# A nanobody against ribosome-binding factor A

The surface this nanobody covers on bacterial ribosome-binding factor A is a stretch of β-sheet flanked by helices. The strands display long, basic side chains beside a leucine, while the helices contribute several acidic groups. All structures and binding outcomes here come from computation, and none has been measured.

Target: MLRYKRSERVADLLRCEVSTIIEHDLKDPRIGFVTVTAVRVTDDLKQARVLVTMLGDEEAREKSLQALQHASKHIRQLLGRRVRLKYIPQLKFAYDDTADAGRRIDRLLEGIRGEDGAS

Starting nanobody: EVQLVESGGGVVQPGGSLRLSCAASGFTFSLYDMAWYRQAAGIERELIASINMFGRTDYVDSVKGRFTISRDNSENTMYLQMNSLRAEDTGLYYCARLSYFSGEVYYWGQGTLVTVSS

Numbering runs sequentially along each chain, without an antibody scheme. In the starting model, the binder's CDR1 loop meets the helix bearing target Glu62, CDR2 lies across target Arg49 and Lys92, and CDR3 reaches target Leu51, Glu58 and Asp97. Each mutant is made from and compared with the current lead, initially this design.

## CDR1 and the Glu62 helix

With tyrosine in place of Thr28 and asparagine in place of Ser102, the nanobody is predicted to bind worse. In the lead, the backbone of Thr28 hydrogen-bonds to target Glu62, while Ser102 bonds to target Asp97 and rests against Ala101. The mutant cannot be placed reliably, so the fate of these contacts is unknown.

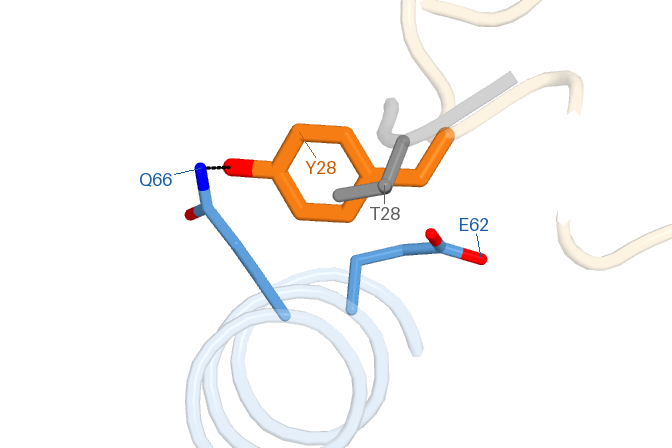
Tyrosine (orange) in place of Thr28 (gray), with target Glu62 and Gln66 (blue). Dashes in these pictures mark polar contacts in a single prediction; a bond that most other predictions lack is treated as absent in the text.

The predicted outcome for tyrosine in place of Thr28, lysine in place of Tyr32 and arginine in place of Glu104, against the current lead, is a loss. Tyr32 lies against target Glu62 and hydrogen-bonds to it, whereas Glu104 only grazes the target's Arg104. Lysine could pair with that glutamate, but no dependable pose shows it.

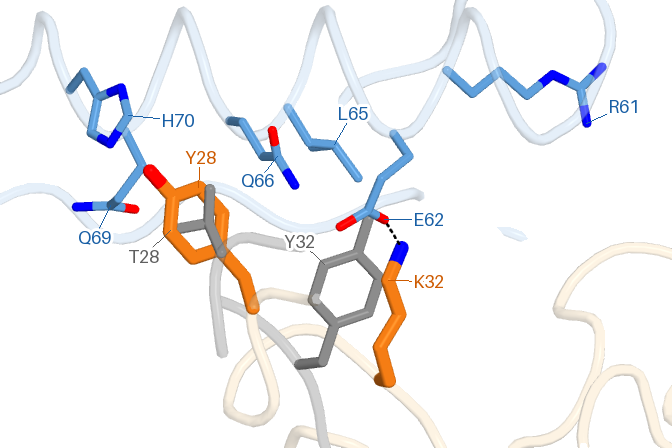
Tyrosine in place of Thr28 and lysine in place of Tyr32, near target Glu62, Leu65 and Gln66.

## CDR2, CDR3 and the approach to Asp97

In predicted binding, the mutant with glycine in place of Ser99 and asparagine in place of Ser102 is impaired. Ser99 hardly meets target Asp97, so Ser102 has more to lose, but the uncertain pose leaves the cause open.

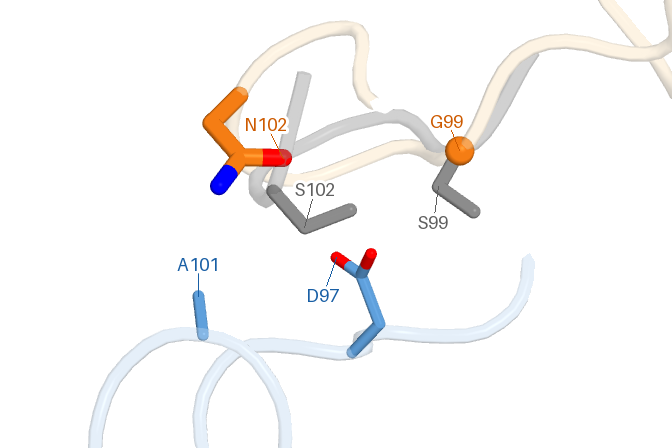
Glycine in place of Ser99 and asparagine in place of Ser102, overlaid on the lead's pose by target Asp97 and Ala101.

With tyrosine in place of Met53 and histidine in place of both Phe54 and Phe101, the nanobody is expected to bind worse. Met53 and Phe54 cover target Arg49 and Lys92, and Phe101 covers target Leu51. Polar histidine may suit these hydrocarbon surfaces less well, though the mutant has no trustworthy pose.

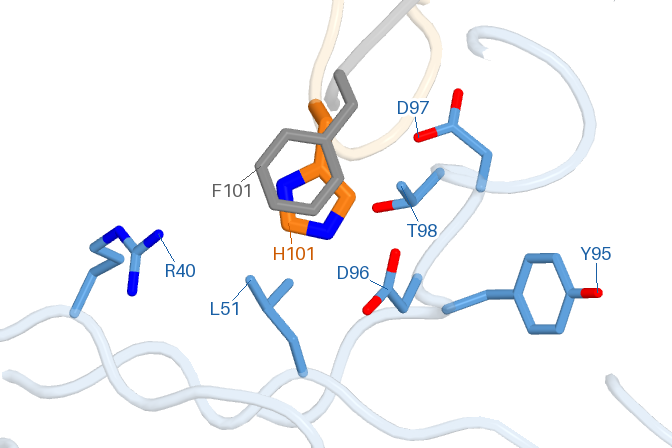
Histidine in place of Phe101, overlaid on the lead's pose by target Leu51, Asp96 and Thr98.

For asparagine in place of Ser99 and valine in place of Ser102, the computed result against the lead is a loss. Valine lacks the hydroxyl that Ser102 offers target Asp97. That may contribute, but the mutant's placement is unresolved, and the starting design remains the lead.

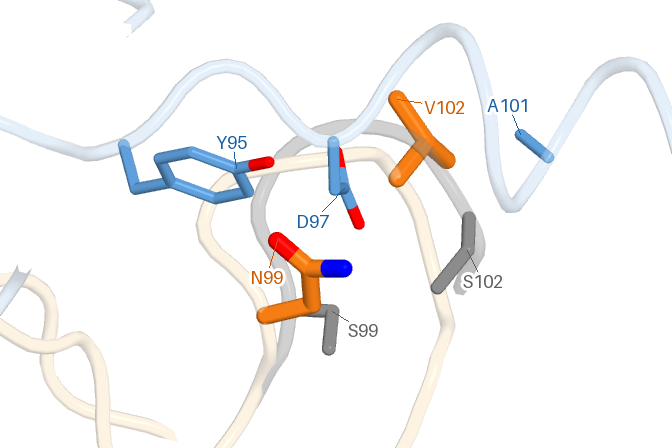
Asparagine in place of Ser99 and valine in place of Ser102, overlaid on the lead's pose by target Asp97 and Ala101.

With aspartate in place of Asn52 and asparagine in place of Ser102, modelled binding is improved. Position 52 only brushes target Arg49 before and after, although a negative charge plausibly suits that neighbour. Asn102 keeps none of serine's steady contacts. As the pose shifts, binder Tyr100 leaves Arg49 and gains a backbone hydrogen bond to target Asp97, and binder Phe101 reaches target Ala101. Neither mutation can be credited alone, and both enter the lead.

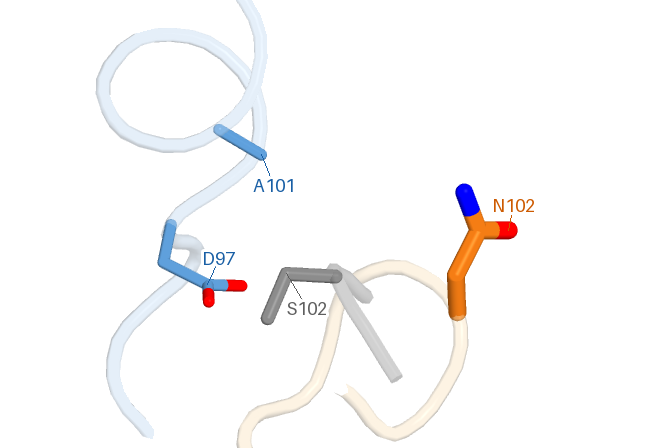
Asparagine in place of Ser102, with target Asp97 and Ala101.

## The rim of the interface

With glutamine in place of Glu104 and tryptophan in place of Tyr107, the nanobody is predicted to bind far worse. The original residues merely skim target Arg104 and Glu58, respectively, and the mutant finds no clear pose. Such light contacts do not explain so large a drop.

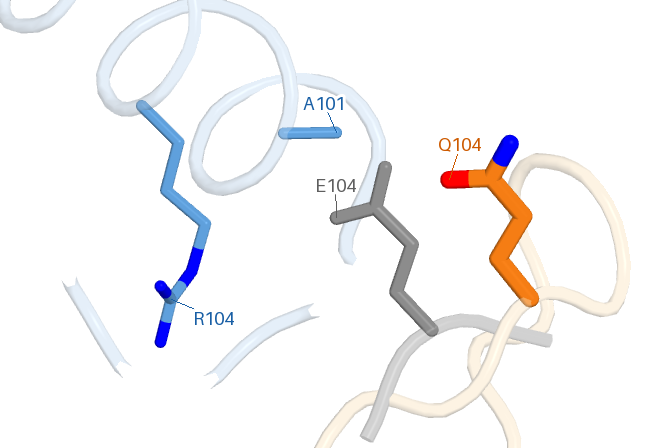
Glutamine in place of binder Glu104, with target Ala101 and Arg104.

The computed outcome for tyrosine in place of Thr28, aspartate in place of Ser30 and arginine in place of Glu104 is a large loss against the lead. Ser30 sits at the edge of contact with target Lys92, as Glu104 does with target Arg104. Repulsion between the arginines is conceivable, but no reliable structure supports it.

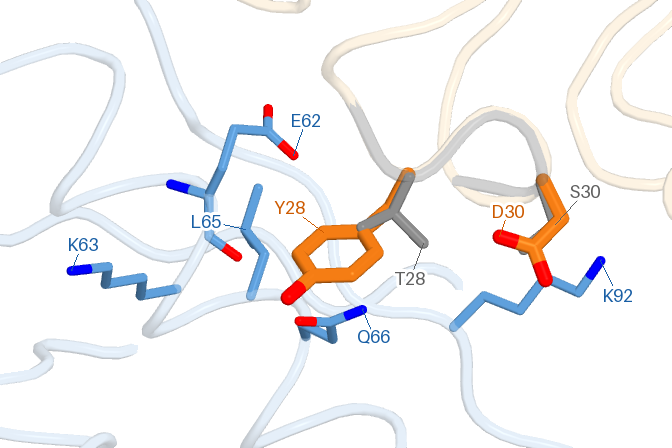
Tyrosine in place of Thr28 and aspartate in place of Ser30, overlaid on the lead's pose by target Glu62, Gln66 and Lys92.

With only aspartate in place of Ser30 and arginine in place of Glu104, predicted binding is severely impaired. The pose is again uncertain. These two peripheral charge changes suffice for a large loss without Tyr28, though their effects cannot be separated. The lead is unchanged.

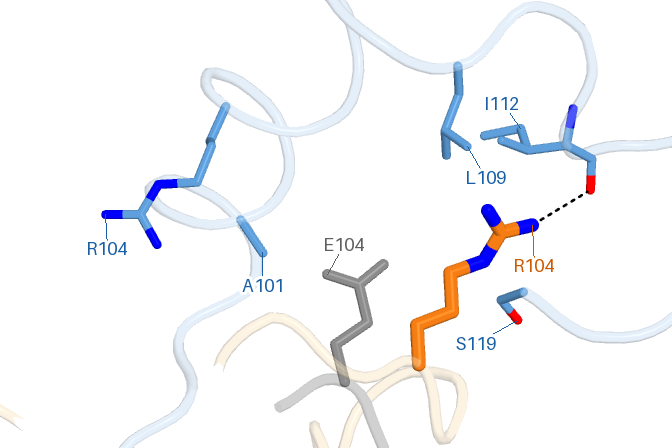
Arginine in place of binder Glu104, with target Ala101, Arg104 and Leu109.

## Glu62 and the face of the sheet

With lysine in place of Tyr32 and glycine in place of Ser99, the nanobody is expected to bind better. Lys32 forms a salt bridge with target Glu62, replacing tyrosine's hydrogen bond and packing. Gly99 gives up the hydrogen bond that serine makes to target Asp97 in this lead, but binder Tyr106 gains one. Binder Asp52 now forms a salt bridge with target Arg49, and binder Tyr100 returns to that arginine. Charge pairing and a more flexible CDR3 may both help. Both mutations are carried forward.

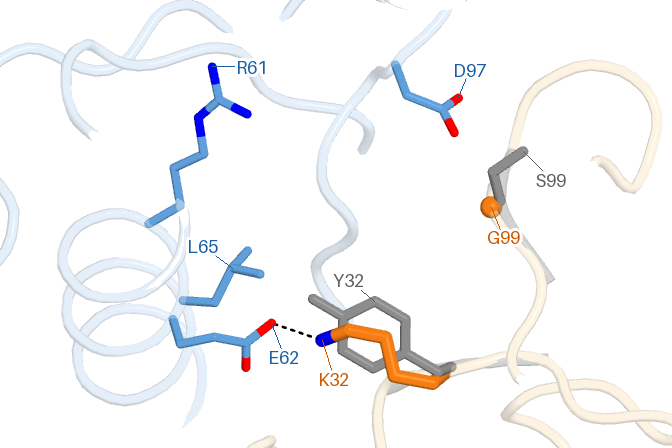
Lysine in place of Tyr32 and glycine in place of Ser99, with target Glu62 and Asp97.

For isoleucine in place of Leu31 and methionine in place of Phe54, the predicted result against the new lead is a large loss. Leu31 nestles among target Leu65, Gln69 and Lys92, and Phe54 spans target Gln47, Ala48, Arg49 and Lys92. Both replacements are hydrophobic, which suggests that shape matters at one or both sites, although the mutant cannot be positioned with confidence.

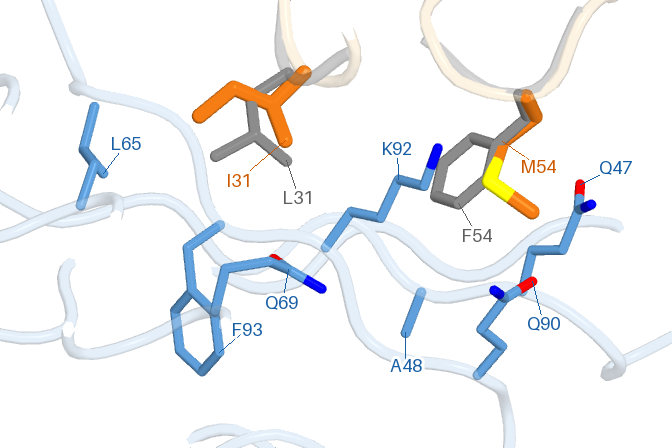
Isoleucine in place of Leu31 and methionine in place of Phe54, overlaid on the lead's pose by target Gln47, Leu65 and Lys92.

In modelled binding, the mutant with asparagine in place of Arg56 and lysine in place of Phe101 is greatly impaired. Asn56 removes a positive charge near target Arg49 and, in a different pose, just reaches target Asp43. Phe101 lies against target Asp97, Thr98 and Ala101, whereas lysine finds no stable partner. Losing the ring probably outweighs any relief of repulsion.

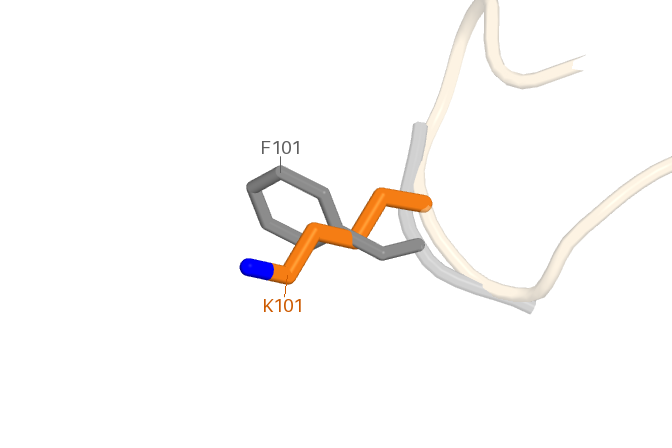
Lysine in place of Phe101, with the lead laid onto the new pose and no target residue near enough to draw.

## The helix glutamines and the Leu51 patch

With tyrosine in place of Thr28, isoleucine in place of Leu98 and arginine in place of Glu104, the nanobody is predicted to bind far better. Tyr28 loses threonine's side-chain hydrogen bond to target Glu62 but keeps the backbone one, and extends the packing from target Gln66 to Gln69. Position 98 has no steady contact either way. Binder Arg104 forfeits glutamate's salt bridge with target Arg104. The pose shifts, bringing binder Phe54 onto target Thr42, and binder Tyr100 and Phe101 onto target Arg40, at the cost of some earlier CDR3 contacts.

Broader aromatic packing may explain the gain, and all three mutations join the lead. Tyr28, Lys32 and Arg104 together are a predicted loss in the starting nanobody, so their value appears to depend on the surrounding sequence.

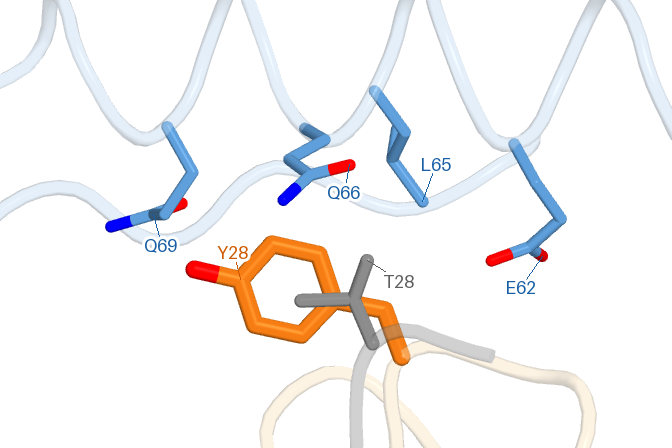
Tyrosine in place of Thr28, with target Glu62, Gln66 and Gln69.

The computed outcome for threonine in place of Tyr28, tyrosine in place of Lys32 and aspartate in place of Tyr100 is a large loss against this lead. The reversions remove the ring on target Gln69 and the charge paired with target Glu62. Aspartate removes another ring, covering target Arg40, Arg49 and Leu51. No convincing pose emerges, and any of the three may contribute.

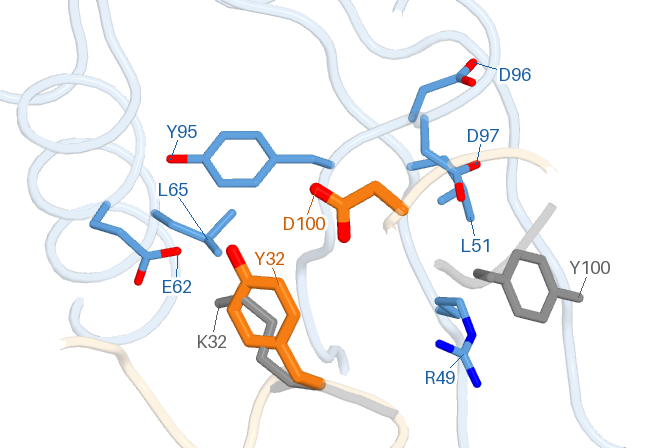
Aspartate in place of Tyr100 and tyrosine in place of Lys32, overlaid on the lead's pose by target Arg49, Leu51 and Glu62.

With threonine in place of Tyr28, aspartate in place of Tyr100 and tyrosine in place of Phe101, expected binding is sharply impaired. In a shifted pose, Thr28 trades packing for a hydrogen bond to target Glu62, and Asp100 forms a salt bridge with target Arg49. Tyr101, however, retains only target Thr98, and binder positions 100 to 102 lose their backbone bonds to target Asp97. The new polar contacts apparently cannot compensate.

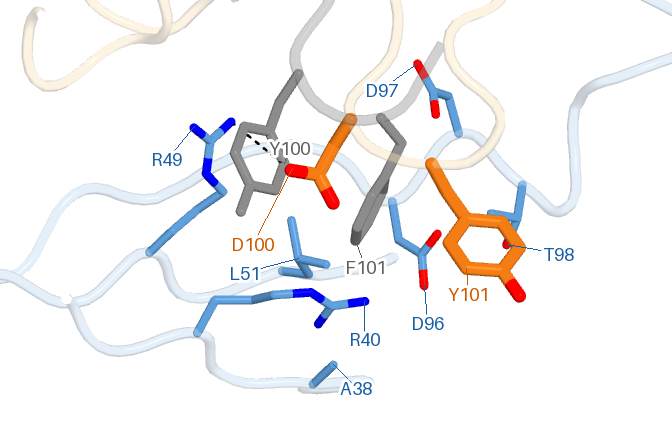
Aspartate in place of Tyr100 and tyrosine in place of Phe101, with target Arg49, Leu51, Asp97 and Thr98.

## From Arg49 to Glu58

With glutamine in place of Met53, threonine in place of Arg104 and phenylalanine in place of Tyr107, the nanobody is predicted to bind far worse. Gln53 exchanges a backbone bond to target Lys92 for hydrogen bonds to target Arg49 and Phe93, and Thr104 leans on target Arg104. Phe107, lacking the hydroxyl, loses the bond to target Glu58. The pose also moves, costing binder Leu31, Phe54 and Phe101 some packing partners despite new contacts elsewhere. No single cause is isolated.

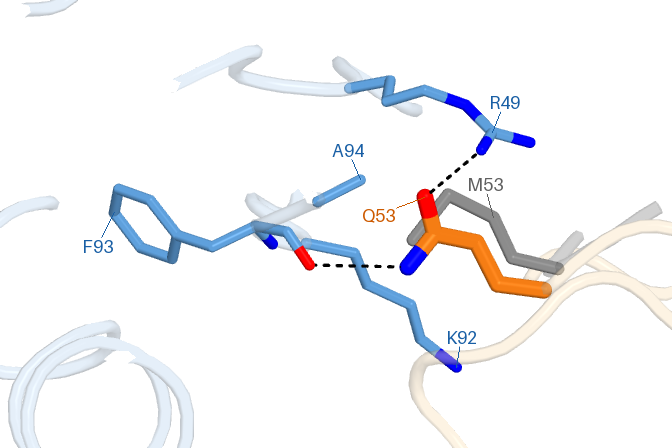
Glutamine in place of Met53, with target Arg49, Lys92 and Phe93.

## The whole interface

The best design carries Tyr28, Lys32, Asp52, Ile98, Gly99, Asn102 and Arg104. Its interface is confidently modelled, and it is predicted to bind far better than the starting nanobody.

Final nanobody: EVQLVESGGGVVQPGGSLRLSCAASGFYFSLKDMAWYRQAAGIERELIASIDMFGRTDYVDSVKGRFTISRDNSENTMYLQMNSLRAEDTGLYYCARIGYFNGRVYYWGQGTLVTVSS

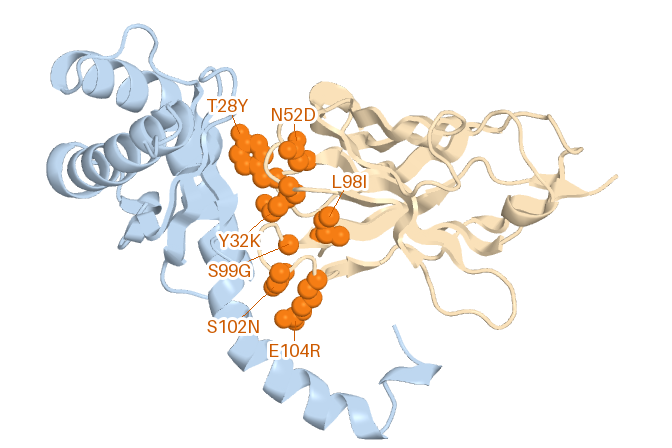
The final complex, with the target pale blue, the binder pale orange and the mutated side chains as orange spheres.

The predictions favor matched charges around a well-packed centre. Binder Asp33 and Asp52 pair with target Arg49, while binder Lys32 and Arg97 pair with target Glu62 and Glu58, respectively. The preferred packing residues are Tyr28 and Leu31 along the helix, with Met53, Phe54, Tyr100 and Phe101 over the sheet. The backbone of binder positions 100 to 102 holds target Asp97, and binder Tyr107 offers a hydroxyl to target Glu58.

The predictions disfavor mutants that replace the central rings with charged or more polar groups, even when a salt bridge results, and conservative swaps in the packed region are no guarantee of safety. Because every mutant combines mutations, these preferences are best read as a set, and a mutation rejected in one background may merit another look in a different one.